# Mutating an antibody Fv against a STAS domain protein

The Fv covers a patch of a gammaproteobacterial STAS domain-containing protein made mostly of loops, bordered by strands and helices. The surface is rich in charged side chains, with exposed aromatic rings and backbone groups among them.

Target sequence: MSIEKDEFGEIIAIETNEYQIVRDFTNATISLQGKLRLKSVKEYNPIVEMFDQLIDQEPPVVMLNLRDLRFINSSGINVLSKFLLKVQRKNASQLTVQVSEQYAWQKKVLKSLKRIMPELQLEWDNGA

Starting Fv: VH: DVQLKQSGPGLVQPSQSLSITCTVSGFSLTSYDVHWVRQSPGKGLEWLGVIVRSGGTNYNAAFISRLTISKDNSKSQVFFKMNSLQANDTGIYYCGREGGDSALAYWGQGTSVTVSS VL: DIQMTQTTSSLSASLGDRVTISCRASQDIDGYLNWYQQKPDGTVKLLIYYTDNLESGVPSRFSGSGSGTDYSLTISNLEQEDIATYFCQQTYDYPFTFGGGTKLEIK

Here is the predicted structure of the unmutated complex.
Amino acid sequence: MSIEKDEFGEIIAIETNEYQIVRDFTNATISLQGKLRLKSVKEYNPIVEMFDQLIDQEPPVVMLNLRDLRFINSSGINVLSKFLLKVQRKNASQLTVQVSEQYAWQKKVLKSLKRIMPELQLEWDNGA
Amino acid sequence: DVQLKQSGPGLVQPSQSLSITCTVSGFSLTSYDVHWVRQSPGKGLEWLGVIVRSGGTNYNAAFISRLTISKDNSKSQVFFKMNSLQANDTGIYYCGREGGDSALAYWGQGTSVTVSS
Amino acid sequence: DIQMTQTTSSLSASLGDRVTISCRASQDIDGYLNWYQQKPDGTVKLLIYYTDNLESGVPSRFSGSGSGTDYSLTISNLEQEDIATYFCQQTYDYPFTFGGGTKLEIK
Repeated sequence: MSIEKDEFGEIIAIETNEYQIVRDFTNATISLQGKLRLKSVKEYNPIVEMFDQLIDQEPPVVMLNLRDLRFINSSGINVLSKFLLKVQRKNASQLTVQVSEQYAWQKKVLKSLKRIMPELQLEWDNGA
Repeated sequence: DVQLKQSGPGLVQPSQSLSITCTVSGFSLTSYDVHWVRQSPGKGLEWLGVIVRSGGTNYNAAFISRLTISKDNSKSQVFFKMNSLQANDTGIYYCGREGGDSALAYWGQGTSVTVSS
Repeated sequence: DIQMTQTTSSLSASLGDRVTISCRASQDIDGYLNWYQQKPDGTVKLLIYYTDNLESGVPSRFSGSGSGTDYSLTISNLEQEDIATYFCQQTYDYPFTFGGGTKLEIK
């Protein structure tokens, strides 16, 4: 696992053989790609830190790009859910999640999240 | 069209090594994970391992001491090597391309392997 | 390792029947359950992924259901070409284990 930071110590990329997470400061986007199968809370800490750093900047729109996130376990879903709820509760940013119809887990998870967060904006990649 | 074509020998002597090449077409090995599965008369289907698109591997712990999966992206080839074969390793060995939600959407034709006594 | 159990190893049914094949996981697998068909000639095809999602090109008479530890594959209006062995597989955690299979035969 490699963690890339900027000159201010903010996490801009996390890279492993199975997943990659990249922060784009120009449009306040965090993109998750690959398979997120971490087994412990400690292993998720860098991801939580990256999310918190984005939330704290209070951008007009927070973007979470899941279009190439092919797998997520229950711990990962919990991390994503907490991030989205923090953005909603802070009420300083609009929240958009970019999703793909090719990954069935996204439909199930986002249906559940949409029930809790009705104002969640979803951007589908297949014109759906 | 997505295709996985398998090569390799069908008859192996005990304690020898098995090598199978899975040659893929219709997709890039830099974009998709490839899994290996075998089927034996006594144990049914067994997942053996995966090589992910970045080149990392995950092995079934029961095979990790004698199994190596590798690939050559430019040749569109995935390589399977298993050492120290015994009679209970007799079976059909498959490569498969991962599809949605880690399911194996496309399968090779299988390589029948017999480990002679 | 997550154990996958198909308690019915062999099932006989008539053409036109509705059949259900069960699969149980030793722990919650959060819907990461796939179904495969293996024809007598050894050909393996994906039918259903992530519990209930029909793979492209698979007839709509196949459907999946379940949650947690208990999953099912249903074939409505059984046809001759459905004679095969059916395997479930979890893809929640390594190793990605399969059920023992259910062989479907025509009476």

Nothing here is measured: every structure and outcome is a prediction. Antibody residues carry HC (heavy chain) or LC (light chain), and unlabelled residues belong to the target. Numbering is sequential along each chain. Each mutant is built on and compared with the incumbent, the best design so far.

## HC S54->R / LC G31->D

Predicted binding is stronger, and this mutant becomes the incumbent. In CDR-H2, HC S54 hydrogen-bonds to the N17 backbone; arginine instead reaches E15 for a salt bridge and bonds to the T16 backbone. In CDR-L1, LC D31 pairs with K108, where glycine has no lasting contact. The new charge pairs plausibly outweigh the bridges that HC D33 and HC E98 lose to R70, though neither mutation is tested alone.

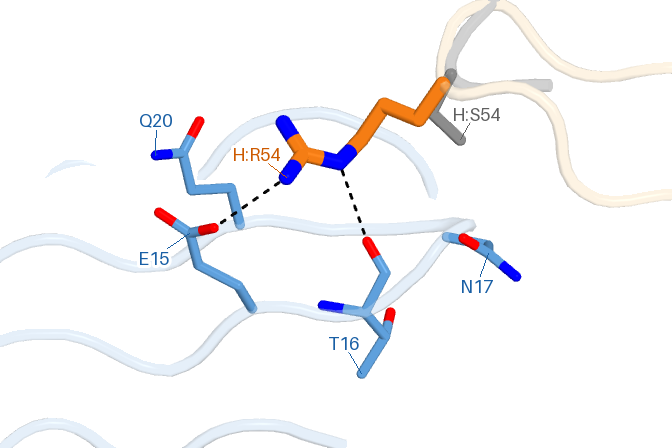
HC S54->R near E15, T16 and N17, with the old side chain gray, the new one orange and target residues blue. Each close-up shows one of several predicted models, with close polar atoms joined by dashes; a bond that most other predictions lack is treated as absent in the text.

## HC R53->V / LC Y49->L / LC Y50->P

This is a far poorer predicted binder. HC R53 bridges to D68 and lies against R70 despite their like charges, whereas valine only grazes R70. Framework LC Y49 rests on A104, and CDR-L2's LC Y50 covers A104, W105 and K108. Neither replacement holds these contacts, so the Fv probably loses support at two separate places.

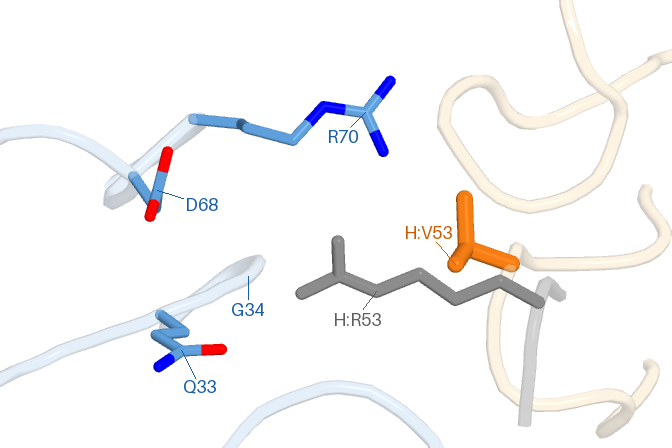
HC R53->V beside D68 and R70.

## LC D31->E / LC Y32->F / LC T91->I

Together these mutations are expected to hurt. LC E31 keeps the negative charge but loses the K108 bridge, suggesting that length matters too. LC F32 still packs against F71 but lacks the hydroxyl to bond with the I72 backbone. In CDR-L3, LC I91 retains the backbone hydrogen bond to R37.

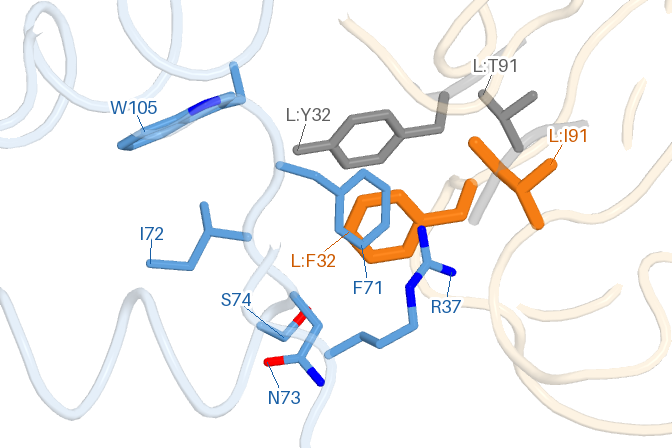
LC Y32->F and LC T91->I near R37, F71 and I72.

## HC R53->P / HC R54->S / LC T91->I

The predicted loss is large. Removing both CDR-H2 arginines removes the bridges to D68 and E15, leaving proline without a lasting contact and serine just brushing N17. LC I91 now packs against F71 and HC E98 regains R70, but these apparently cannot make up the difference.

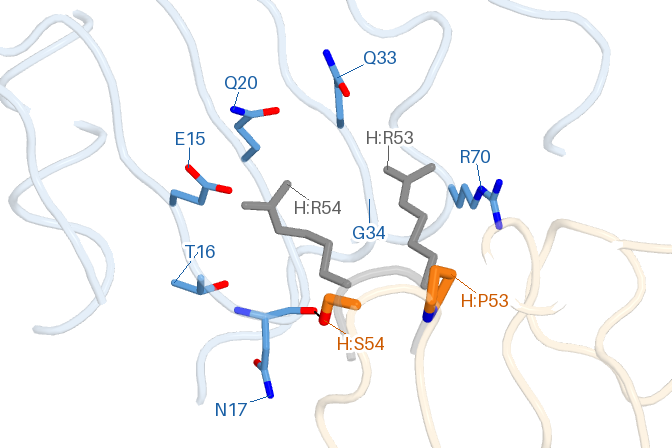
HC R54->S and HC R53->P near E15, N17 and R70.

## LC Y32->W

Predicted binding is stronger, making this the new incumbent. Tryptophan keeps the tyrosine's F71 packing and its hydrogen bond to the I72 backbone, and also reaches W105. The indole seems well suited, combining a donor NH with a ring broad enough to span both target aromatics. This single mutation earns the credit, even as LC Y49 loses its packing on A104.

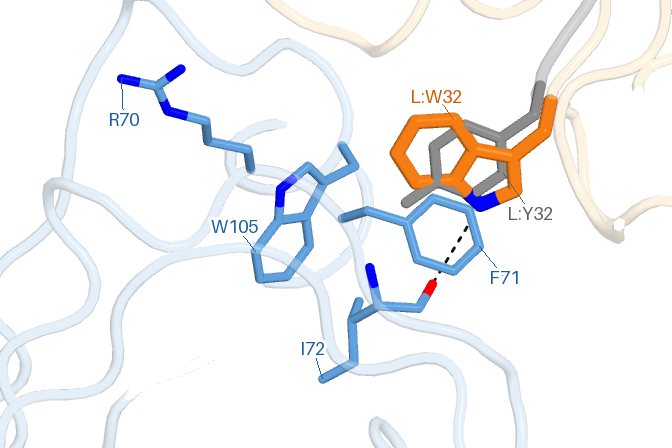
LC Y32->W among F71, I72 and W105.

## HC E98->Y / HC D101->L / LC Y94->R

By the model, this mutant is much less likely to bind. In the incumbent's CDR-H3, HC E98 pairs with K35 and HC D101 accepts backbone hydrogen bonds from A104 and W105, which a leucine side chain cannot do. LC Y94 bonds to E18 and packs against R37, where another arginine could be repelled. The mutant has no reliable modelled placement, so these explanations rest on the old contacts alone.

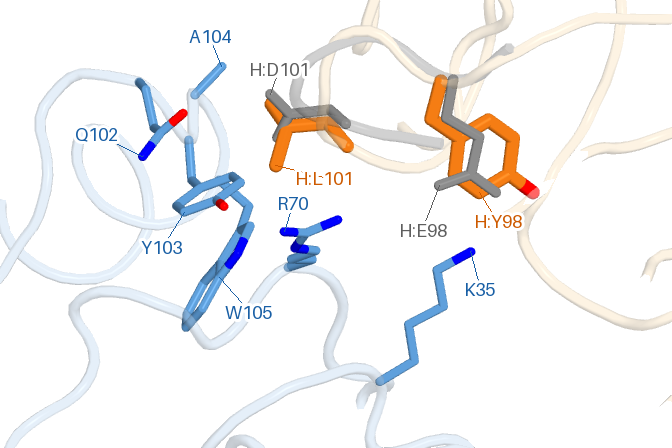
HC D101->L and HC E98->Y, laid onto the incumbent's pose, near K35, A104 and W105.

## HC V52->N / LC D30->E / LC Y92->L

This set brings a predicted gain and takes over as incumbent. HC N52 turns valine's packing against N17 into a hydrogen bond with its backbone. LC D30 hardly reaches S74, but the longer glutamate bonds to both its side chain and backbone. LC L92 keeps the backbone bond to R37 while giving up tyrosine's contacts with N73 and S74. The new polar contacts are the likeliest source of the gain.

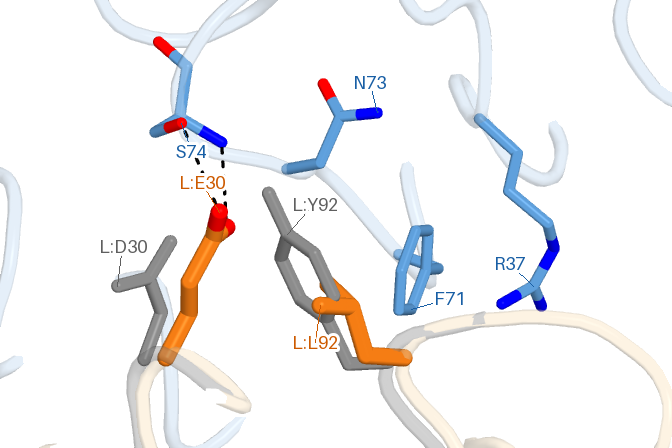
LC Y92->L and LC D30->E near R37, N73 and S74.

## HC N52->D / LC E30->D / LC Y50->R

Predicted binding is far weaker. The two aspartates lose the hydrogen bonds to N17 and S74. LC R50 still meets W105 but no longer covers A104 or K108, whose positive charge may disfavor it. LC W32 also loses its bond to I72, so the damage could have several sources.

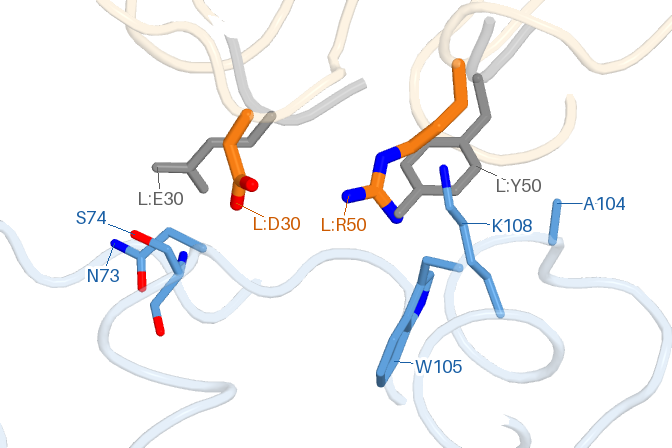
LC Y50->R and LC E30->D near S74, W105 and K108.

## HC D33->E / LC E30->D / LC F96->D

Combined, these are expected to hurt badly. In CDR-H1, HC E33 preserves the K35 bridge, and LC D30 this time keeps both S74 hydrogen bonds, though not the packing. The larger change is at R37: LC F96 packs against it, while aspartate forms no salt bridge and scarcely reaches it. The backbone bonds from LC T91 and LC L92 to R37 also vanish, suggesting that the ring helps hold this arginine in place.

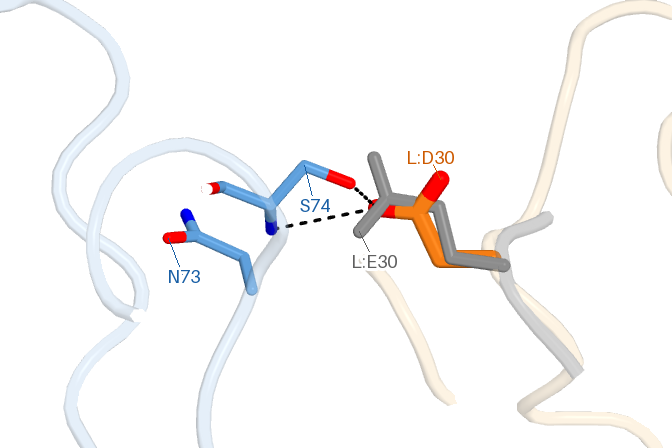
LC E30->D beside N73 and S74.

## HC G100->R

Predicted binding is about the same, so the incumbent stays. This CDR-H3 glycine only skims R70 and Y103, while arginine packs against Q102. The position evidently has room for a long side chain, but the added contact brings no clear benefit.

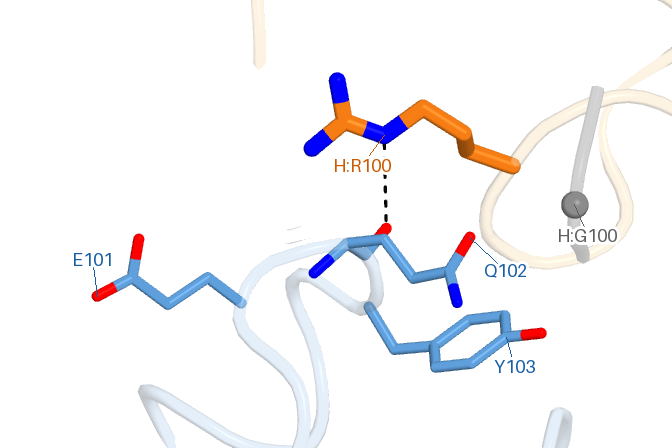
HC G100->R near E101, Q102 and Y103.

## LC L92->Y

Restoring tyrosine is predicted to be roughly neutral and is not carried forward. Both residues bond to R37 through their backbone, and tyrosine does not recover its earlier N73 and S74 contacts. This suggests that the earlier gain owes more to HC N52, LC E30 or both than to the leucine.

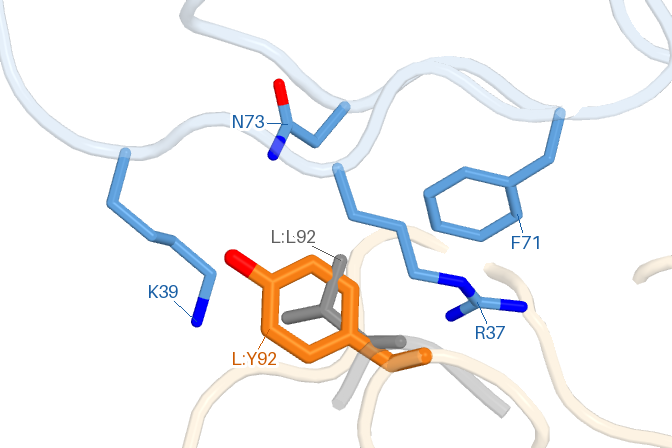
LC L92->Y near R37, K39 and N73.

## HC E98->W / HC G100->Q / LC D93->Q

The result is a much poorer predicted binder. It removes the acids that pair with two lysines, HC E98 with K35 and LC D93 with K39, and the model cannot place the Fv with confidence. Since HC position 100 tolerates arginine, the lost acids are likelier culprits than its glutamine. Both mutants with an aromatic at HC position 98 lack a reliable placement, though each carries other mutations.

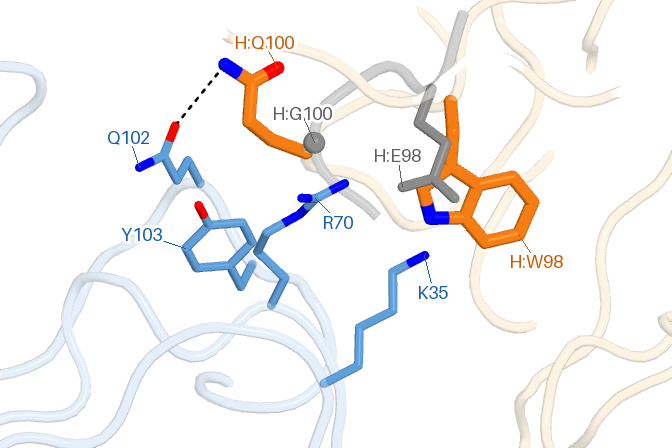
HC G100->Q and HC E98->W near K35, R70 and Y103.

## HC S102->H / LC W32->S

This pair gives a large predicted loss. In CDR-H3, histidine adds hydrogen bonds to K35 and R37 and packs against K35 and F71, all of which serine only brushes. LC S32, however, gives up the tryptophan's hold on F71, W105 and the I72 backbone. Losing that ring probably dominates, and the histidine's own effect remains unknown.

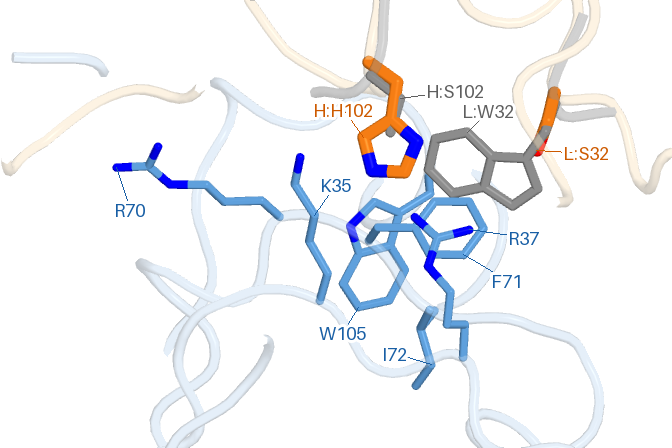
HC S102->H and LC W32->S near K35, R37, F71 and W105.

## HC G100->K / LC W32->Y / LC F96->Y

There is little predicted change, and the incumbent stands. HC K100 only grazes Q102. LC Y32 keeps F71 and the I72 backbone bond but loses W105, while LC Y96 trades packing on R37 for a hydrogen bond. Tryptophan outdoes tyrosine when tested alone, so another change may compensate here.

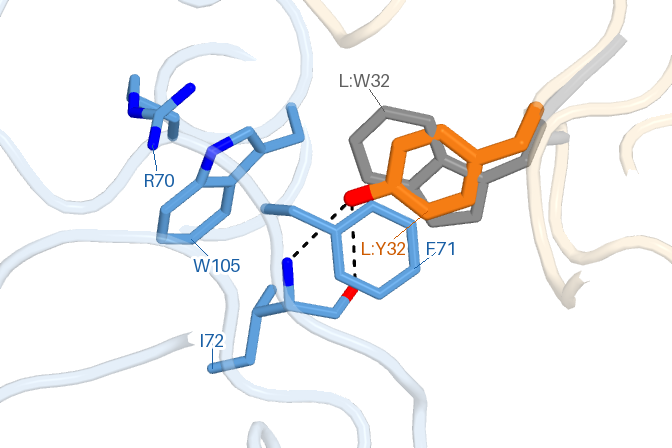
LC W32->Y among F71, I72 and W105.

## HC Y32->T / LC Y49->F / LC Y50->F

Predicted binding stays about level, and these mutations are not kept. HC Y32 and LC Y49 have only marginal contacts to lose, with R70 and A104 respectively. LC F50 covers A104, W105 and K108 just as tyrosine does, so the hydroxyl appears dispensable.

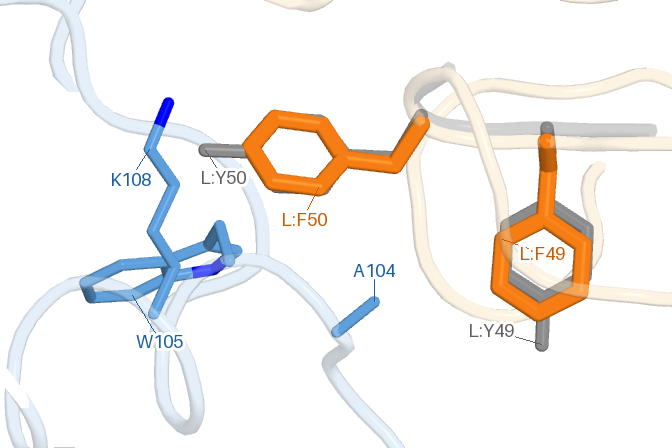
LC Y50->F and LC Y49->F near A104, W105 and K108.

## LC Y50->S

This mutant is less likely to bind, by the model. Serine keeps a hydroxyl but makes no lasting contact, leaving behind the ring's packing on A104, W105 and K108. Together with the phenylalanine result, this single mutation points to the aromatic ring as what matters.

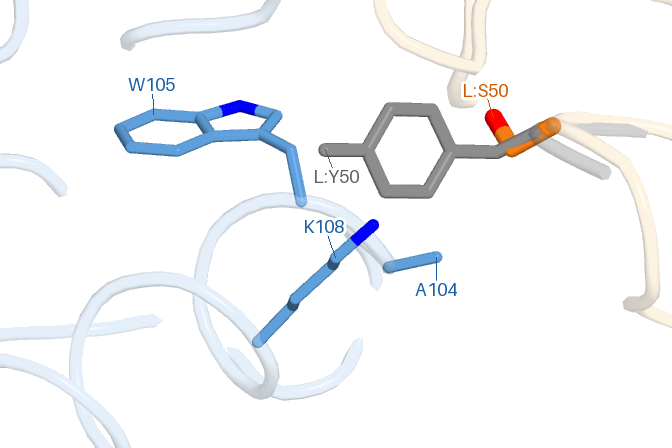
LC Y50->S beside A104, W105 and K108.

## The final design and what the target wants

The best design carries HC V52->N / HC S54->R / LC D30->E / LC G31->D / LC Y32->W / LC Y92->L. It is a far better predicted binder than the starting Fv, with a confidently modelled interface.

Final Fv: VH: DVQLKQSGPGLVQPSQSLSITCTVSGFSLTSYDVHWVRQSPGKGLEWLGVINRRGGTNYNAAFISRLTISKDNSKSQVFFKMNSLQANDTGIYYCGREGGDSALAYWGQGTSVTVSS VL: DIQMTQTTSSLSASLGDRVTISCRASQDIEDWLNWYQQKPDGTVKLLIYYTDNLESGVPSRFSGSGSGTDYSLTISNLEQEDIATYFCQQTLDYPFTFGGGTKLEIK

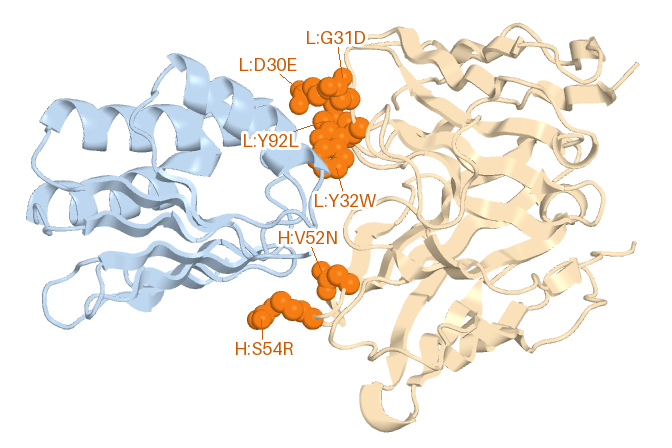
The final complex, with the target pale blue, the Fv pale orange and side chains that differ from the start as orange spheres.

The predictions favor aromatic rings at the core: tryptophan at LC 32 for F71, W105 and the I72 backbone, tyrosine or phenylalanine at LC 50 for the helix bearing A104, W105 and K108, and LC Y94 and LC F96 around R37.

Around these, they favor matched charges, although this evidence comes from combined mutations. HC R53 and HC R54 meet D68 and E15, HC D33 and HC E98 meet K35, LC D93 meets K39, and LC D31 meets K108. HC N52 and LC E30 add hydrogen bonds to N17 and S74. LC 92 and HC 100 look more permissive.

The changes to avoid, by these predictions, are replacing the core rings with small or charged residues, stripping the CDR-H2 arginines, and putting bulky aromatics in place of HC E98. Even swapping aspartate and glutamate deserves care, because the same charge at a different reach can miss its partner.